Q: What surface of the target does this binder cover?

A: The target is an archaeal NIF system FeS cluster assembly NifU C-terminal domain-containing protein. The 88-residue minibinder covers several strands and a neighbouring helix, a largely hydrophobic patch with polar and acidic residues around it. The structures here are computed, and the effect of each replacement is inferred from those predictions rather than measured.

Q: Here is the target sequence: MLSISPKAREMLDQFASQTEEASELCLRVEIIGRGAKGFQYDLQFIDANDAKEDDIELQIEDTQVLVAARSAQYLEGTTLDYKETLMGGGFSFDNPNPMWMDELSNAVADIIASEVNPVVASHGGHVDLIGVDSGKAIIAFGGGCQGCGMVDVTLKQGVEVMIKDSVPGISEVVDATDHAAGSNPFY

And here is the starting binder: QSMAIAMMILVYRLRRAAKRGELDKLELTDEEYRVLRALLTGSNRFMVEGQQREAIELLREFARHGNPRLREWIRERAPDYERALAAQ

The two are predicted to dock like this:
């Protein structure tokens, strides 16, 4: 399942040494989204009593770890590491899993990266794939487009055509950008 | 001390205060304000994306119900919030 590198363990021990009640905490890992450069993660210490009922419990050497149930399939073979760079240090996940487990979603993601985003970038924006459900590709516009709160109708229609023409299993493209306060249903 | 660890500790303290209904009782040191600014600007690359997102969401509660110094600090940093949200 999930592994913890020696360097990451050293840094987690440092957290524990500086935090009262650290012996009563669990390290909780959750994938909270997908972005242009891979999964987005949440990594935090929580009280064991705050574990969610369906959290997956792991013991990794001296560390009790909780994994959000919906994230577990995407964390197989992943290593929690700590990287030192010239810009500073931080925790990282070396995750070998694809962001999408099905061929249809991967095909949409590939078209978005290779054909959609080059065009959208010329308009100052960016498109992320939120998910694919029953032949519907759910997308969100970001960058410059999100900042103004408006999306060019012509650009949106063009993106829809590009996806549907390139990925035969997609019958509809849904723009999730217009939801003012909605959460991502796929996380 | 490591900036990444300081950020984890800070987010933990914010979350704990919010869960306990103690928003107005949380007081930050000058060093913790420096850590919070670094977290909000994203300039340090010390954090996991969820920590920044969670901190921003928590600070909305502290802007309404936190102690006076923290509420004013957040108000002065509104442009940094907008940039951080847009980068998500």
């Amino acid at each position: 399942m999930l592994s913890i590198s020696p360097k990451a363990r050293e840094m987690l021990d440092q957290f524990a040494s500086q935090t009262e009640e650290a012996s009563e905490l669990c390290l909780r890992v959750e994938i909270i989204g997908r972005g242009a450069k891979g999964f987005q993660y949440d990594l935090q210490f929580i009280d064991a009593n705050d574990a969610k009922e369906d959290d997956i419990e792991l013991q990794i050497e001296d560390t009790q770890v909780l994994v959000a149930a919906r994230s577990a399939q995407y964390l197989e073979g992943t290593t929690l590491d700590y990287k030192e760079t010239l810009m500073g240090g931080g925790f990282s996940f070396d995750n070998p899993n694809p962001m999408w487990m099905d061929e249809l979603s991967n095909a949409v993601a590939d078209i978005i990266a290779s054909e959609v985003n080059p065009v959208v970038a010329s308009h100052g924006g960016h498109v992320d794939l939120i998910g694919v459900d029953s032949g519907k590709a759910i997308i969100a516009f970001g960058g410059g487009c999100q900042g103004c709160g408006m999306v060019d109708v012509t650009l949106k229609q063009g993106v829809e055509v590009m996806i549907k023409d390139s990925v035969p299993g997609i019958s509809e493209v849904v723009d999730a950008t217009d939801h003012a306060a909605g959460s991502n249903p796929f996380y | 001390q490591s900036m990444a660890i300081a950020m984890m500790i800070l987010v933990y303290r914010l979350r704990r205060a919010a869960k306990r209904g103690e928003l107005d009782k949380l007081e930050l040191t000058d060093e913790e304000y420096r850590v919070l600014r670094a977290l909000l600007t994203g300039s340090n690359r010390f954090m996991v994306e969820g920590q920044q997102r969670e901190a921003i969401e928590l600070l909305r509660e502290f802007a309404r119900h936190g102690n006076p110094r923290l509420r004013e600090w957040i108000r002065e940093r509104a442009p940094d919030y907008e940039r951080a949200l847009a980068a998500q």

Each mutant is compared with the template, the best design so far. After F46Q, does the binder hold the target more or less avidly?

A: Less avidly, the prediction suggests. F46, in a binder loop, lies against target G88 and G89. The mutant cannot be placed reliably, but glycines leave backbone exposed, which a flat ring probably covers better than a polar amide.

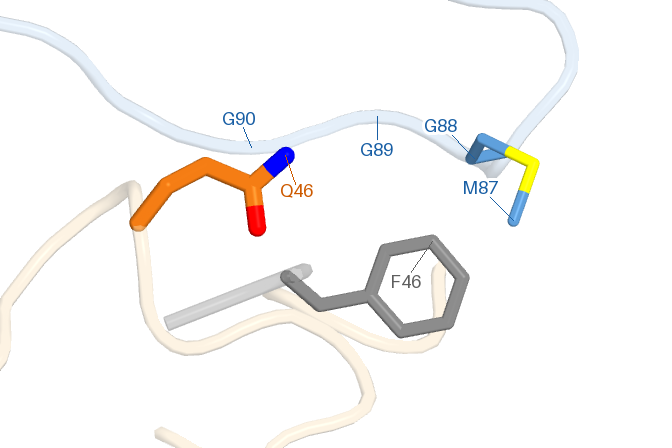
F46Q laid onto the template's pose, with the old side chain gray, the new one orange and target M87, G88, G89 and G90 blue. Throughout, dashed lines are the polar contacts of just the one model drawn; the description keeps to bonds found in a majority of the models.

Q: Does Y12D weaken or strengthen the binder's grip?

A: It weakens the predicted grip. Y12, on the binder's first helix, rests against target T19 and L25. Where the aspartate sits is uncertain, but it is probably too short and too charged to replace the ring.

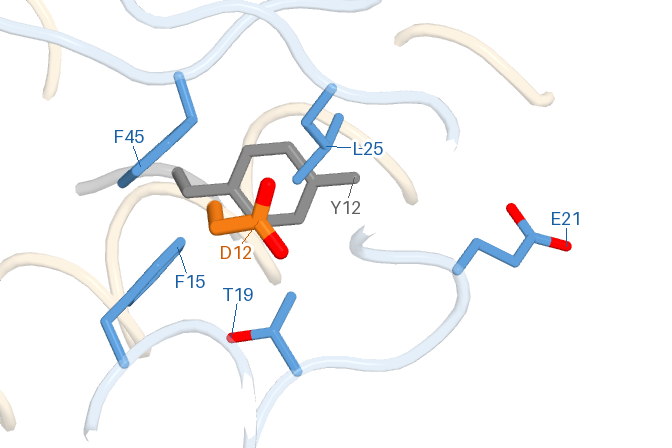
Y12D with target F15, T19, E21, L25 and F45.

Q: Does I5F reduce affinity?

A: No, computed affinity seems steady, and the template stays. Binder I5, also on the first helix, meets target M11, F15 and F91. Phenylalanine gets no dependable placement, though keeping the position hydrophobic may be why it is tolerated.

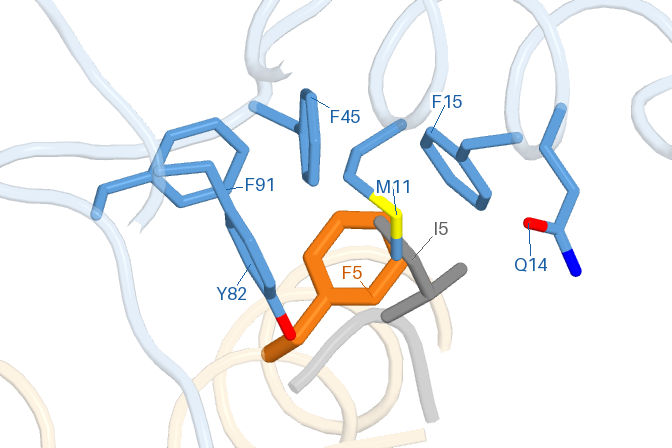
I5F among target M11, F15, Y82 and F91.

Q: Does M8S make the association less stable?

A: Yes, the modelled association is less stable. M8 reaches from the first helix into a cluster of target F15, L43, F45 and F91. The mutant's contacts are unresolved, but a small, polar serine would presumably leave that space unfilled.

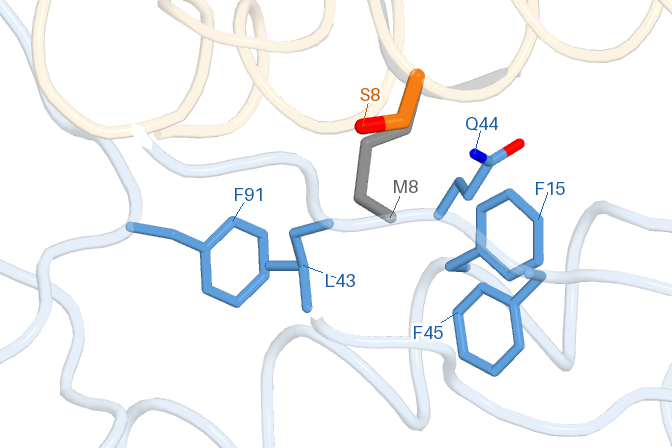
M8S laid onto the template's pose, with target F15, L43, F45 and F91.

Q: Suppose I5Q is introduced. What happens to binding?

A: It is expected to weaken. No trustworthy pose emerges, but since phenylalanine is tolerated here, the likely problem is polarity against target M11, F15 and F91. Burying an amide without hydrogen-bond partners is costly.

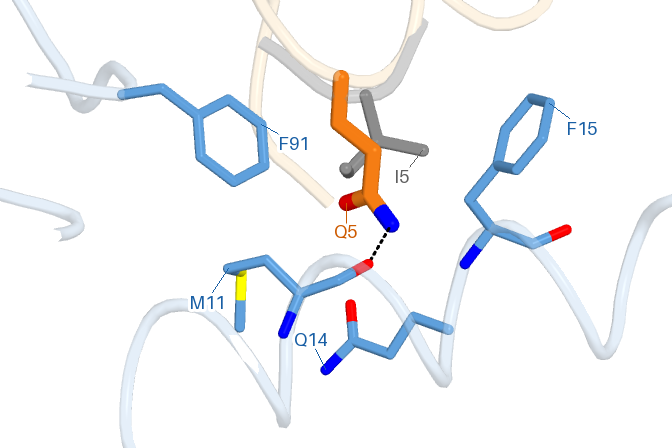
I5Q with target M11, Q14, F15 and F91.

Q: Does R53L sacrifice binding strength?

A: No, predicted strength is preserved, though the template keeps arginine. R53, on the binder's third helix, only grazes target I32 and Q40, so there may be little to lose. The leucine's position is uncertain.

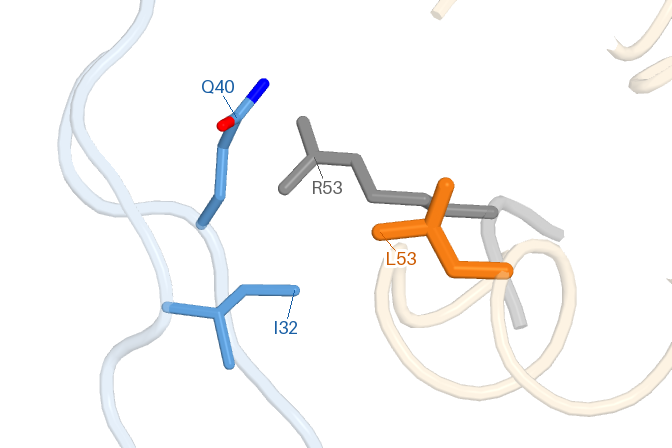
R53L beside target I32 and Q40.

Q: With E49L, is binding more or less avid?

A: Apparently neither; computed binding looks unchanged, and E49 stays. This third-helix residue leans on target Q40. The mutant has no reliable pose, but the result suggests that the charge is dispensable in this template.

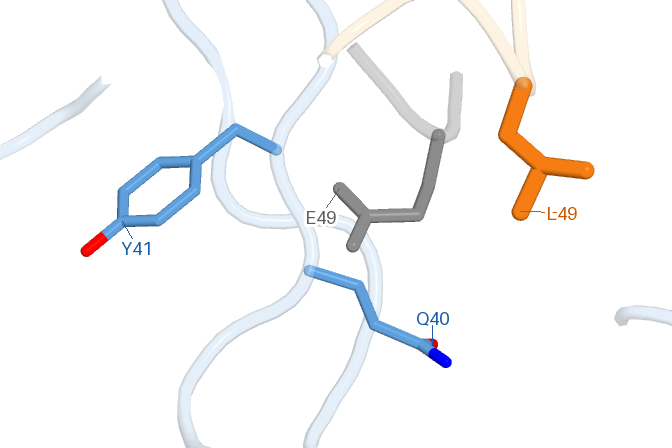
E49L beside target Q40 and Y41.

Q: Does K19R loosen or tighten the grip?

A: It loosens the modelled grip. K19, on the first helix, forms a salt bridge with target D50. Arginine keeps the charge, so its broader tip may fit less well, but without a credible pose that remains a guess.

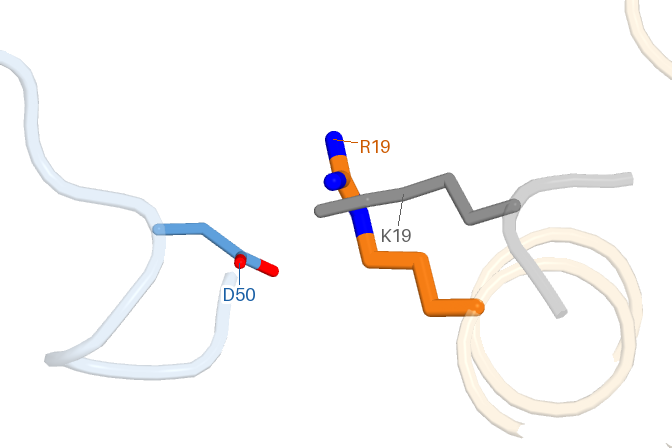
K19R near target D50.

Q: Does E54D lower affinity?

A: No, predicted affinity rises, and this mutant becomes the template. On the third helix, both E54 and D54 sit close to target D42, a like charge. The shorter side chain may ease the repulsion. Elsewhere, binder A78 and E82 gain contacts with target F186 and P185 respectively, so the cause may not be local.

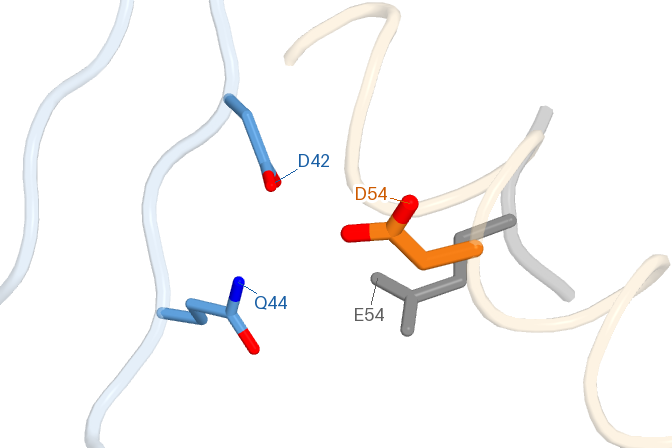
E54D near target D42 and Q44.

Q: Does R16A destabilize the association?

A: Yes, the computed association is far less stable. Alanine removes a salt bridge between R16, on the first helix, and target E21. It also removes most of the side chain, so this mutant, which cannot be placed with confidence, does not tell us which loss matters.

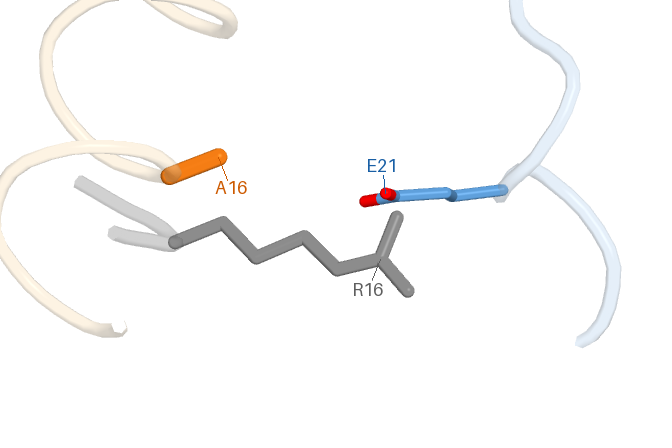
R16A near target E21.

Q: Suppose the binder carries E49M. How does it fare?

A: Binding is predicted to weaken greatly. In this template, binder E49 touches target Q40 and also hydrogen-bonds to the backbone of target Y41. Methionine's placement is unclear, but its side chain cannot replace that bond. The starting design lacks the bond, which may explain why leucine is tolerated there.

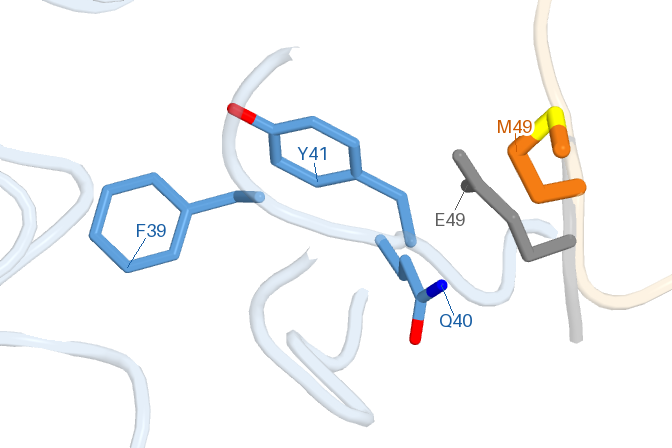
E49M with target F39, Q40 and Y41.

Q: Does G50S cost binding strength?

A: Yes, a great deal of predicted strength is lost. G50, on the third helix, makes a backbone-to-backbone hydrogen bond with target Y41. The mutant's pose is unsettled, but so close an approach to a strand plausibly leaves no room even for serine.

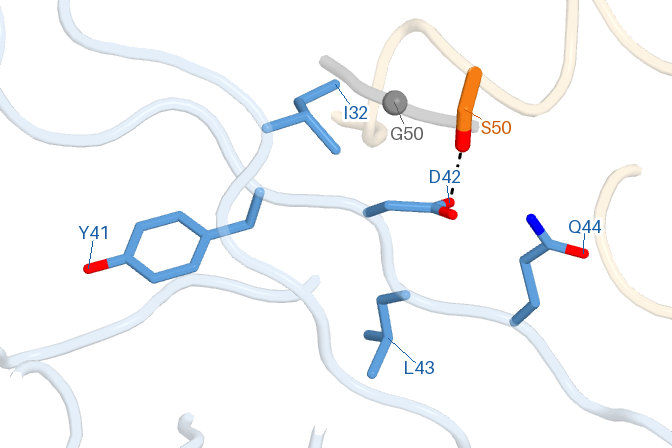
G50S with target Y41, D42 and L43.

Q: After R16Q, does the binder bind more or less avidly?

A: Apparently neither; modelled binding is about the same, and the template keeps R16. Glutamine makes no consistent target contact, and binder R60 and E82 lose contacts around target P185. The salt bridge to target E21 therefore looks dispensable. Alanine's penalty may reflect lost length or polarity, but the contacts do not explain it.

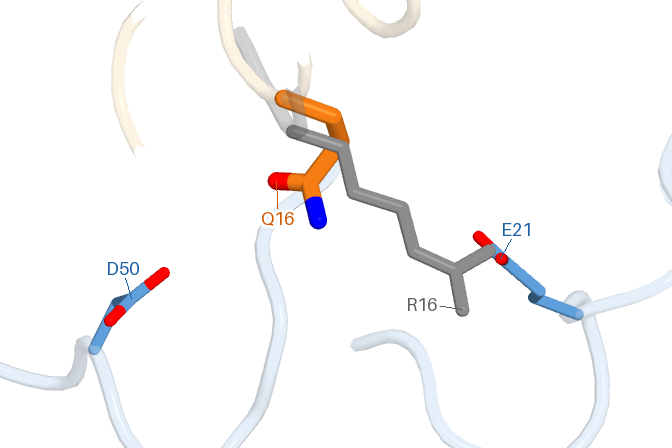
R16Q with target E21 and D50.

Q: Does V48L weaken or strengthen the grip?

A: It strengthens the predicted grip and joins D54 in the template. In the binder's loop, V48 touches target Y41, D42, L43 and F93. Leucine keeps three of these and trades D42 for F91, so its extra reach probably fills the hydrophobic patch better. Binder R60 loses its contacts with target P185 and F186, and binder Y81 also leaves F186.

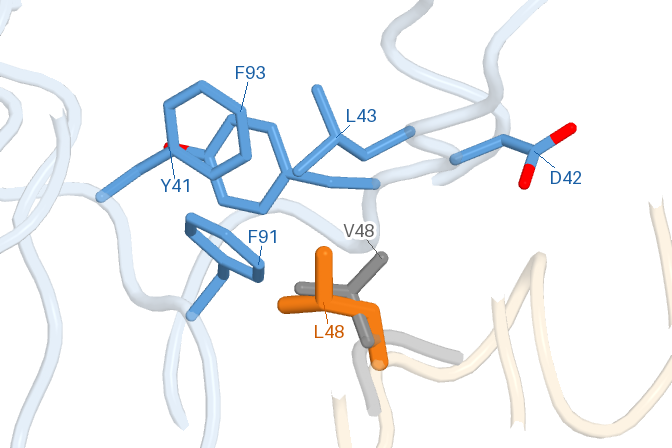
V48L among target Y41, D42, L43, F91 and F93.

Q: Does A4Y reduce affinity?

A: No, computed affinity holds steady, so alanine stays. A4, on the first helix, touches target Y82, whereas tyrosine lies over target G89, G90 and F91. Binder F46 shifts from target G90 to M87, and binder Q51 gains a backbone hydrogen bond to target D42. However, binder M8 loses target L43 and binder Y12 loses target T19, so gains and losses may cancel.

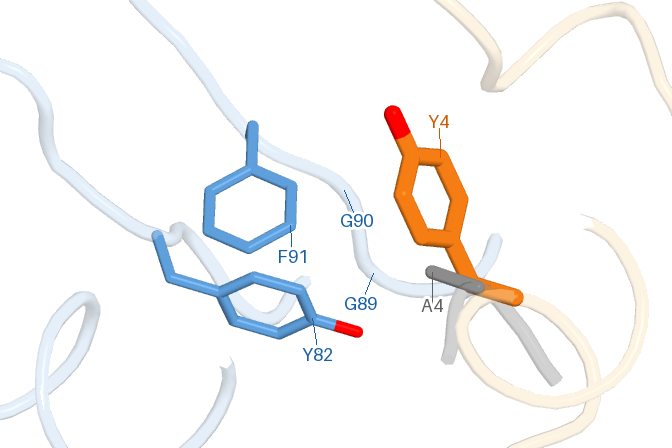
A4Y with target Y82, G89, G90 and F91.

Q: Does D54V make the association less stable?

A: No, the modelled association becomes more stable, and valine is carried forward. It only brushes target D42 and Q44, so the likely benefit is removing a negative charge beside D42. The pose also shifts, which may contribute: binder R45 now meets target M87, and binder Q51 settles against target L43. Meanwhile, binder R15 loses its hydrogen bond to target Q44, and binder F46 leaves target G89 and G90.

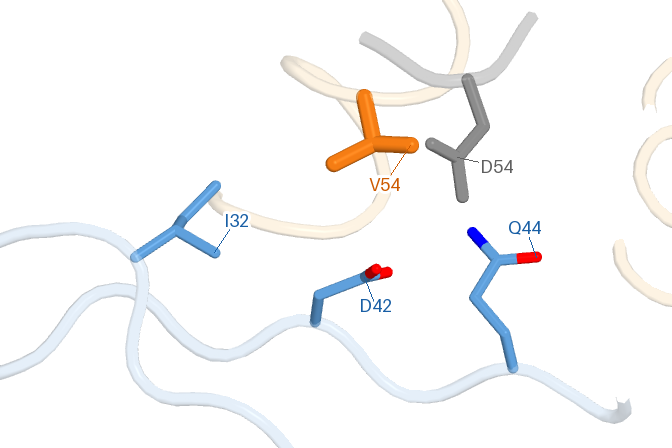
D54V with target I32, D42 and Q44.

Q: Which design ranks best overall?

A: The one with V48L+E54V relative to the start, with position 54 passing through aspartate on the way. It ranks far above the starting binder, and its interface is predicted with confidence.

Its sequence is: QSMAIAMMILVYRLRRAAKRGELDKLELTDEEYRVLRALLTGSNRFMLEGQQRVAIELLREFARHGNPRLREWIRERAPDYERALAAQ

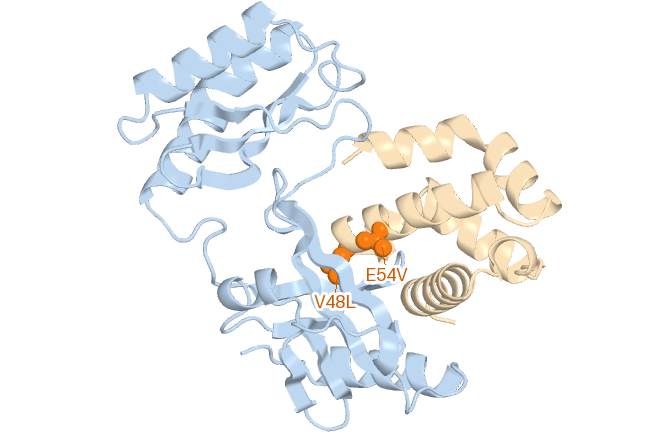
The final complex, with the target pale blue, the binder pale orange and the side chains changed by V48L+E54V as orange spheres.

Q: What does this target want from a binder?

A: The predictions favor a hydrophobic centre. Binder I5 and M8 cover target F15 and F91, and leucine at binder position 48 reaches target Y41, L43, F91 and F93. Aromatic rings at binder positions 12 and 46 flank that centre.

Along the target strand carrying Y41, they favor glycine at binder position 50 for the backbone hydrogen bond, glutamate over methionine at 49, and uncharged valine at 54. At the rim, they prefer lysine to arginine at binder position 19, opposite target D50, and a long polar side chain at 16, which need not be charged.

They argue against polar replacements in the hydrophobic centre, trading the flanking rings for polar groups, trimming binder position 16 to alanine, and placing an acid beside target D42. Extra aromatic bulk at binder positions 4 and 5 brings no predicted gain.